# Shaping a nanobody against ribosome-binding factor A

The site on ribosome-binding factor A from a Cloacimonadota bacterium poses a mixed chemical problem. A helical face rich in lysine and arginine runs beside a strand with available backbone groups, an exposed tryptophan and a methionine-bearing loop. A binder has to accommodate charge, satisfy hydrogen bonds and cover nonpolar surface all at once. All structures and binding effects described here are model predictions, not experimental findings.

Target sequence, possibly one domain of the protein: MSSIRIMRLQKELGRLFNAVINNKIRDPRLQWISFSAIKLSSDMQYAKVYFTFMNEKETPESLTKLLTRSSGVFKKEIATAKMMRIIPELTFIYDSVEEEAGKLDKIFAKIEKEKKDY

Starting nanobody: QVQLQESGGGLVQAGGSLRVSCAASGRTISNFNVAWFRQAPGKEREFLAAMYRSGGTEYGDSVRGRFTISRDYAKNSVDLQLDGLRPEDTAVYYCAALVDVDTEDLYTKKLYWGQGTQVTVSS

In silico complex, binder last:
Amino acid sequence: MSSIRIMRLQKELGRLFNAVINNKIRDPRLQWISFSAIKLSSDMQYAKVYFTFMNEKETPESLTKLLTRSSGVFKKEIATAKMMRIIPELTFIYDSVEEEAGKLDKIFAKIEKEKKDY
Amino acid sequence: QVQLQESGGGLVQAGGSLRVSCAASGRTISNFNVAWFRQAPGKEREFLAAMYRSGGTEYGDSVRGRFTISRDYAKNSVDLQLDGLRPEDTAVYYCAALVDVDTEDLYTKKLYWGQGTQVTVSS
């Protein structure tokens, strides 16, 4: 599958997964989740599903557990939409990109300073 | 592409009622999860009520039984009826909506906030 087709499929899965939250899941703890990215493995047997949320009463850990328990609903919707031949295994990952990027910038600045001192 | 505007705040005596509205422009607000919050000076933002796109509702413990969330399709708004108001209900009332965003590379949802409307309850 071409890289353009993989990118489109990942976007379509994002649309589908956000629609699952809207239409198929009644748990109010999950109603404020947004899926920010879906990354497929090259053989399409695994998907990393990145999410953010705004529910102040929940933690990344609690929501990851809830989403993982709900994997069947997401997989069923992929199958029903006939989007993929192989239904991937899903790993839900809290999207901390802004936080992680800031940490990496600070680490790199420290390394650069230490190099200059030697 | 959505803007949210709160209205209906004002000054009211204790025991009175107000209706605050969160109107959307650009998009149909019933397609989103919408929530009302409030924040008084020096305090943390407090969840009041939610209206889910399915029609389901949720209420915060401090306002359950006194506040009622509803849709007004003609105004394209989500309204919060504030009954039995007390001086401690004095705050800026905000609405927020979780709005789908469809770009060339990504489909996601983003949270949009209104500007807020002041509610002041006198004793």

Residues are numbered sequentially along each chain, without an antibody numbering scheme. Each round mutates the parent sequence, meaning the best design so far, and is compared with it.

## 1. Tyr52Leu

The binder's Tyr52, in CDR2, rests against the target's Pro28, Gln31 and Trp32. With leucine there, the design comes out behind in the prediction. No reliable pose emerges, which suggests that a smaller aliphatic group cannot replace the broad ring on this patch.

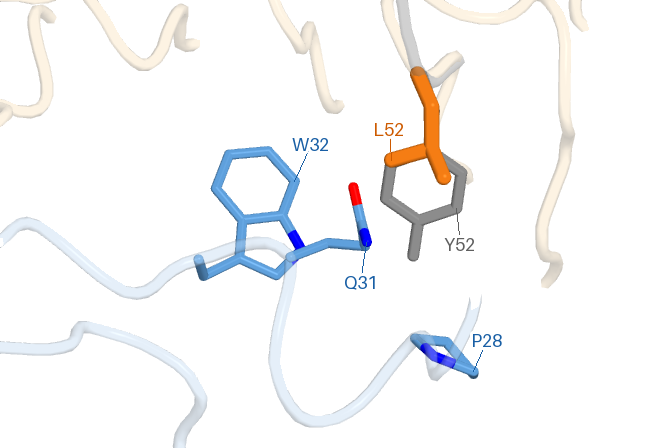
Tyr52Leu overlaid on the parent's pose near target Pro28, Gln31 and Trp32, with the old side chain gray, the new one orange and target residues blue. Each close-up shows one of several predicted models, with close polar atoms joined by dashes; the description keeps to bonds found in a majority of the models.

## 2. Leu106His

In the binder's CDR3, Leu106 only grazes target Lys11 and Ser36. Histidine leaves the prediction about level, and the parent stays. The new ring just brushes Lys11, so this position probably lies at the margin of the interface.

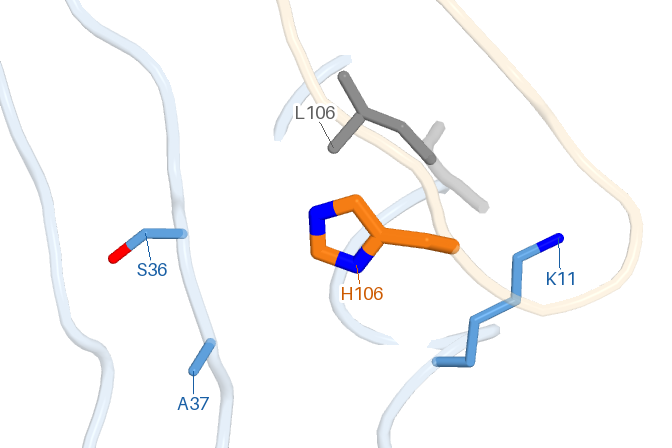
Leu106His with target Lys11, Ser36 and Ala37.

## 3. Tyr52Thr + Thr108Leu

Binder Tyr52 covers target Pro28, Gln31 and Trp32, while Thr108 in CDR3 hydrogen-bonds to the target's Ser34 and Phe35 backbone. The pair falls behind in the prediction and has no dependable pose. One mutation removes a ring and the other a bonding hydroxyl; either could be responsible.

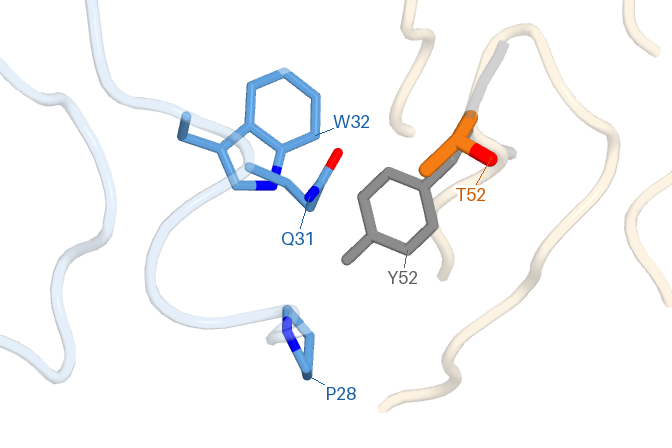
Tyr52Thr overlaid on the parent's pose, with target Pro28, Gln31 and Trp32.

## 4. Asn33Tyr

Asn33, in the binder's CDR1, hydrogen-bonds to the backbone of target Gln31 and lies against Trp32. The prediction puts the tyrosine variant behind the parent, and its placement is uncertain. A long ring probably cannot reproduce a bond made by a short amide so close to the target backbone.

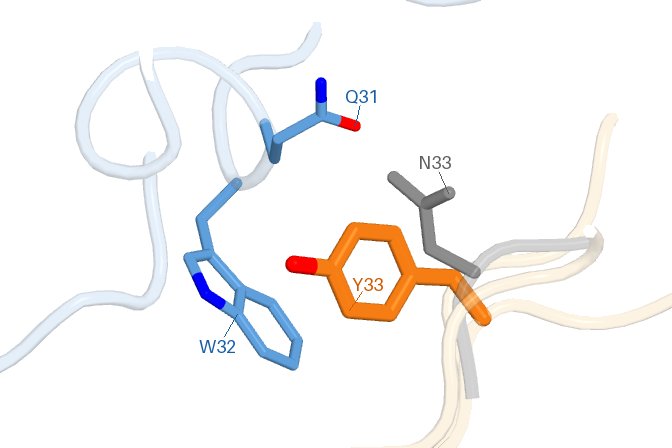
Asn33Tyr with target Gln31 and Trp32.

## 5. Tyr107Lys

The binder's CDR3 lays Tyr107 against Arg15 and Asn18 on the target helix. Lysine comes out behind in the prediction, without a trustworthy pose. The mutation trades a flat packing surface for a positive charge beside an arginine, and both changes plausibly hurt.

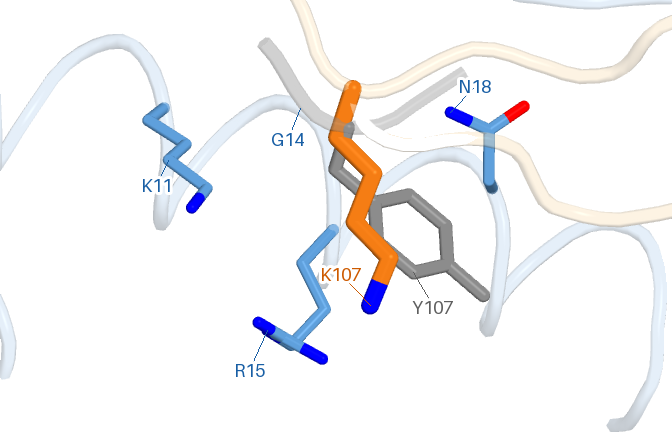
Tyr107Lys overlaid on the parent's pose, with target Lys11, Gly14, Arg15 and Asn18.

## 6. Tyr52Gln

Glutamine replaces the binder ring that meets target Pro28, Gln31 and Trp32. This variant also trails in the prediction and finds no settled pose. With leucine and glutamine each falling short, neither hydrophobicity nor hydrogen-bonding ability seems sufficient without tyrosine's shape.

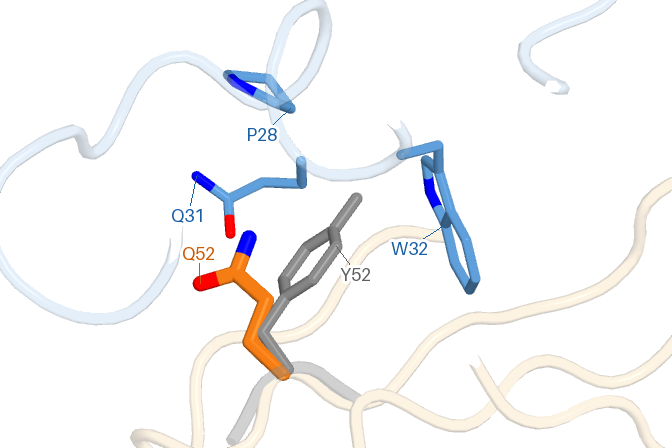
Tyr52Gln overlaid on the parent's pose, with target Pro28, Gln31 and Trp32.

## 7. Ala35Ile + Leu98Ile

Binder Ala35 in CDR1 and Leu98 in CDR3 both touch target Trp32. Together, the isoleucines come out behind in the prediction, and the complex cannot be placed with confidence. Branching next to the backbone may fit poorly around the indole, though the two effects cannot be separated.

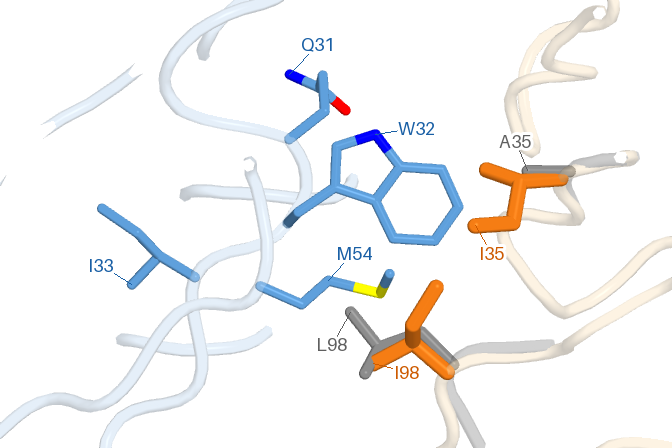
Ala35Ile + Leu98Ile overlaid on the parent's pose, with target Gln31, Trp32, Ile33 and Met54.

## 8. Glu104Gln + Leu106Gln

These binder CDR3 residues have only glancing contacts, Glu104 with target Lys11 and Leu106 with Lys11 and Ser36. The predicted result is essentially a tie, so neither mutation is kept. Both glutamines remain peripheral, with Gln106 also skimming target Ala37. The acid at 104 apparently contributes little despite the nearby lysine.

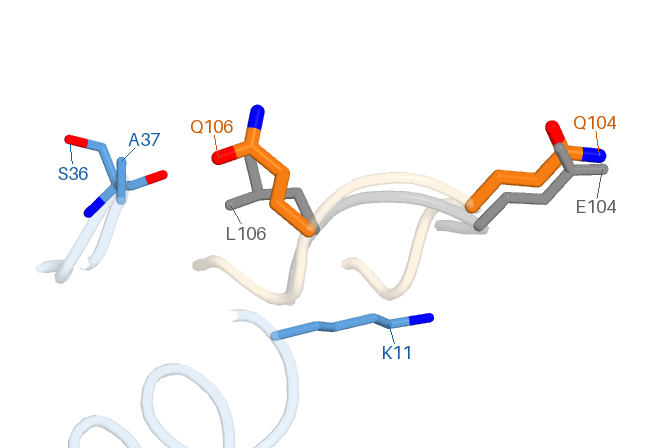
Glu104Gln + Leu106Gln with target Lys11, Ser36 and Ala37.

## 9. Leu106Gln

Here binder Leu106, at the fringe of target Lys11 and Ser36, is mutated alone. Again the prediction hardly moves, and the parent stands. Glutamine makes the same faint contacts, consistent with a position that accepts polar and nonpolar side chains alike.

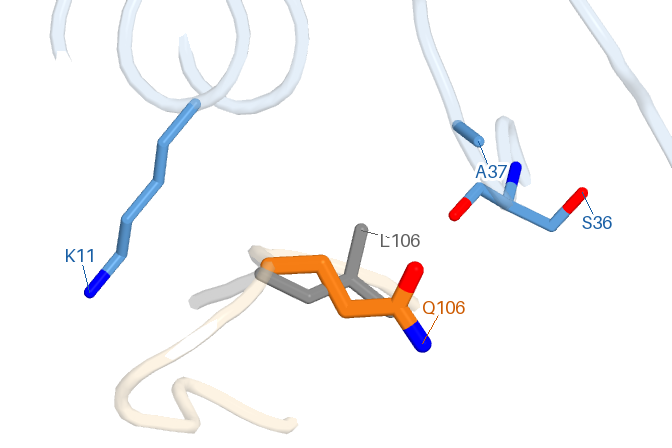
Leu106Gln with target Lys11, Ser36 and Ala37.

## 10. Ala35Trp

Binder Ala35 offers only a methyl group to target Trp32. Tryptophan comes out ahead in the prediction and joins the parent sequence.

The new indole reaches target Gln31, Trp32 and Met54, and the surrounding contacts reorganize. Binder framework residues Phe37 and Phe47 now press against Trp32, while Asn33 and Tyr52 stop packing on it. Binder Arg45 loses its salt bridge to target Glu56, and binder Glu44 ends up near that same acid. The aromatic enclosure of Trp32 appears to outweigh these electrostatic costs.

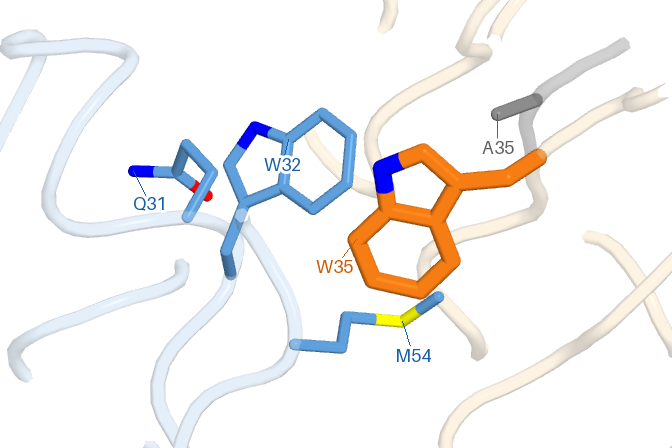
Ala35Trp with target Gln31, Trp32 and Met54.

## 11. Tyr52Glu

In the new parent, binder Tyr52 sits on target Pro28 and Gln31 and hydrogen-bonds to Trp32. Glutamate comes out far behind in the prediction, with no credible pose. Like the earlier replacements it lacks the ring, and it may add the cost of shielding a charge from water.

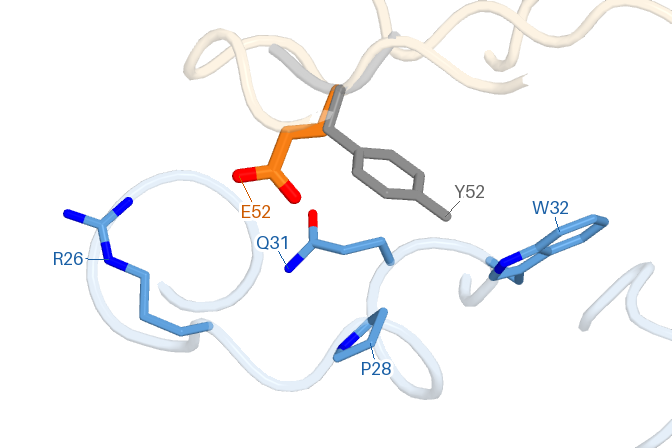
Tyr52Glu overlaid on the parent's pose, with target Arg26, Pro28, Gln31 and Trp32.

## 12. Leu98Asp

Binder Leu98 now makes only light contact with the target stretch from Gln31 to Ser34. Aspartate puts the design far behind in the prediction and leaves its pose unresolved. Such light contacts do not explain so large a loss. Possibly the leucine supports CDR3, or a carboxylate is poorly solvated beside the aromatic cluster.

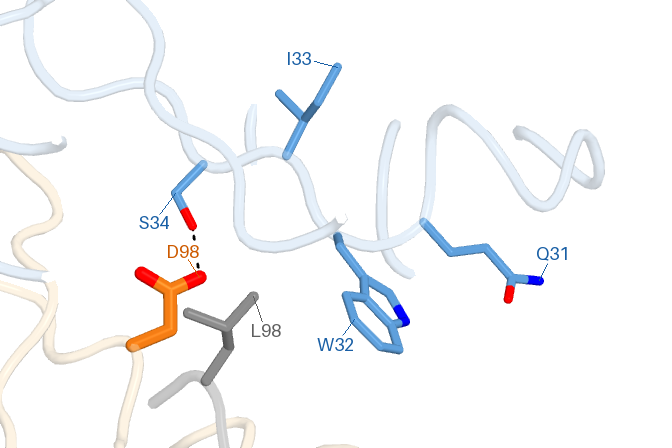
Leu98Asp with target Gln31, Trp32, Ile33 and Ser34.

## 13. Asp105Trp + Leu111Phe

In the binder's CDR3, Asp105 scarcely reaches target Lys11, and Leu111 leans on Met54. The prediction places this pair ahead, and both mutations are carried forward.

Trp105 spreads over Ile4, Met7 and Arg8 on the target's first helix. Phe111 keeps the contact with Met54, which binder Trp35 gives up. The newly covered helical patch is a plausible source of the gain, but neither mutation is tested alone, so the credit belongs to the pair.

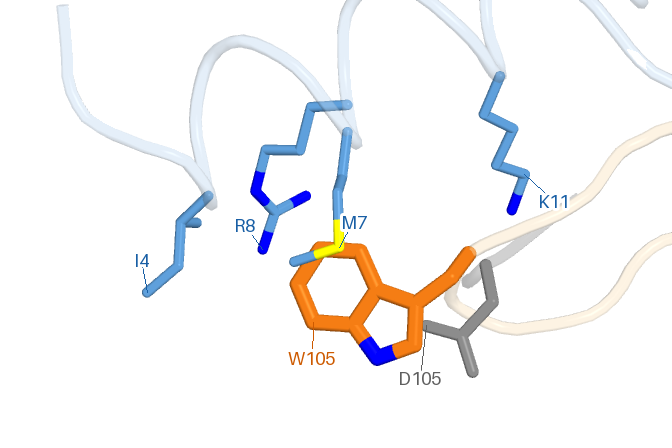
Asp105Trp with target Ile4, Met7, Arg8 and Lys11.

## 14. Trp105Tyr

Binder Trp105 lies across target Ile4, Met7 and Arg8. Tyrosine finishes roughly even in the prediction, so tryptophan is retained. The smaller ring reaches the same residues, although the pose shifts. This patch seems to accept either aromatic face.

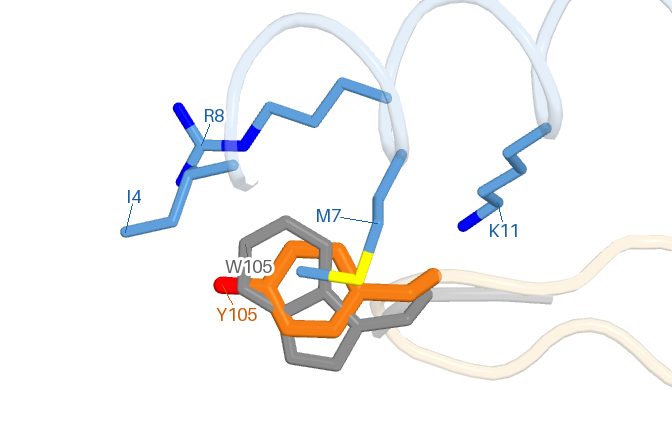
Trp105Tyr with target Ile4, Met7, Arg8 and Lys11.

## 15. Arg53Val

Arg53, in the binder's CDR2, packs against target Asn22. Valine comes out far ahead in the prediction and enters the parent sequence.

It touches the same Asn22, so the contacts alone do not account for the gain. Removing a positive charge near a basic target surface may help, as may replacing a long, flexible side chain with a compact one.

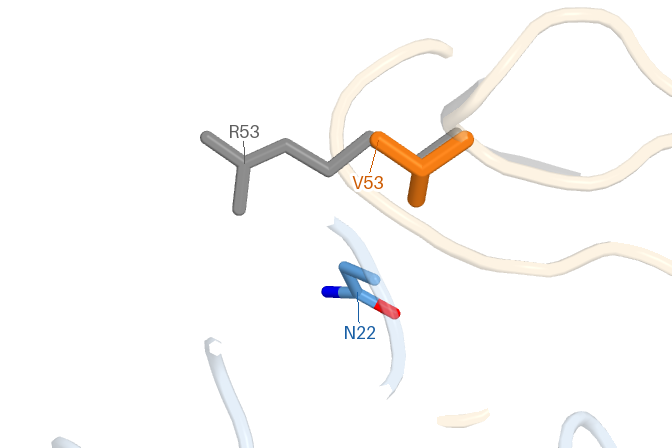
Arg53Val with target Asn22.

## 16. Lys110Glu

Lys110 in the binder's CDR3 forms a salt bridge with target Glu98. Reversing its charge makes little difference to the prediction, and lysine stays. Glu110 has no persistent contact with the target, which suggests that the bridge is dispensable, perhaps because water competes for both partners.

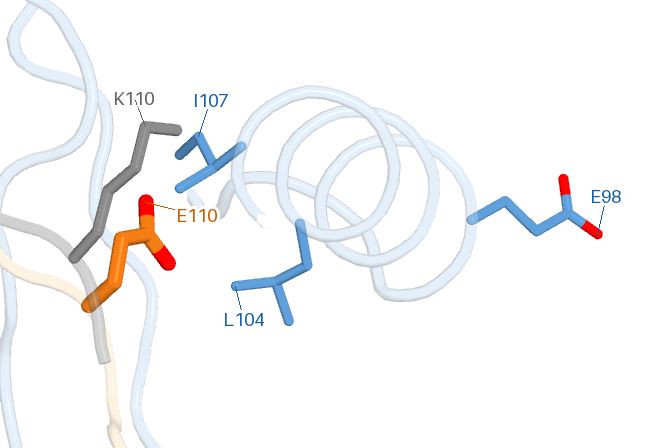
Lys110Glu with target Glu98, Leu104 and Ile107.

## 17. Tyr107His

Binder Tyr107 now rests on target Lys11, Arg15 and Asn18. The histidine variant is about on a par with the parent in the prediction and is not adopted.

His107 lies against target Gly14, Arg15 and Asn18. Binder Leu98 and Leu106 gain packing on target Trp32 and Ala37, respectively. Binder Asp102 trades its salt bridge with Lys11 for simple packing, and the bridge from Lys110 to target Glu98 disappears. These changes may offset one another. Set beside the lysine result, this suggests that a flat, largely uncharged ring suits the position.

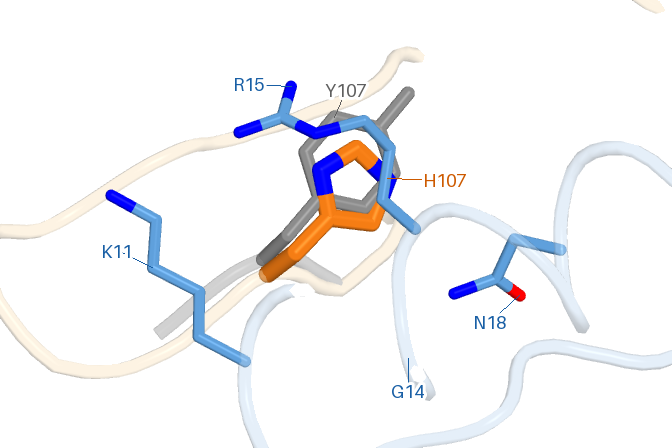
Tyr107His with target Lys11, Gly14, Arg15 and Asn18.

## The resulting design

The best design is the one from round 15, carrying Ala35Trp + Arg53Val + Asp105Trp + Leu111Phe. It comes out far ahead of the starting nanobody in the prediction, and its interface is modelled with confidence.

Final sequence: QVQLQESGGGLVQAGGSLRVSCAASGRTISNFNVWWFRQAPGKEREFLAAMYVSGGTEYGDSVRGRFTISRDYAKNSVDLQLDGLRPEDTAVYYCAALVDVDTEWLYTKKFYWGQGTQVTVSS

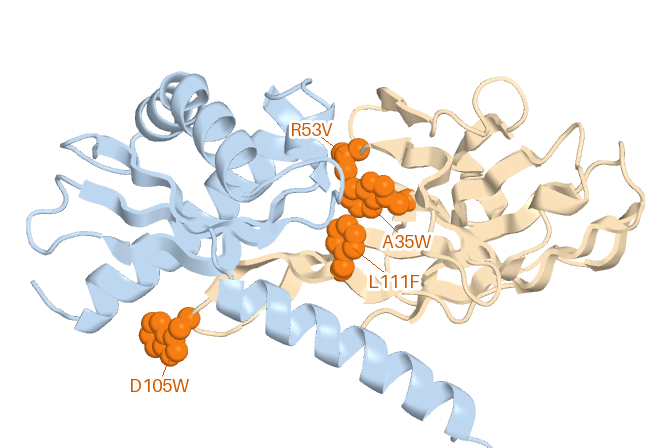
The whole final complex, with the target pale blue, the binder pale orange and side chains that differ from the start shown as orange spheres.

## What this target wants from a binder

The predictions favor an aromatic enclosure for target Trp32, built from binder Trp35, Phe37 and Phe47. Beside it, they favor tyrosine at binder position 52, a short amide at 33 for bonding to target Gln31, and leucine at 98. Compact valine is preferred to arginine at 53, facing target Asn22.

Along the target helix, the favored designs place tryptophan or tyrosine at binder position 105 and tyrosine or histidine at 107. Binder Asp102 pairs with target Lys11 and Arg15, Thr108 and the Lys109 backbone bond to the target strand, and Phe111 and Trp113 cover target Met54, although their individual contributions remain untested. Binder positions 104, 106 and 110 tolerate the changes tried.

The predictions argue against losing the ring at binder position 52, tyrosine at 33, aspartate at 98, and the positive side chains tried at 53 and 107. Like charges remain close in the final model, binder Glu44 to target Glu56 and binder Arg45 to target Lys106, and whether relieving them helps is an open question.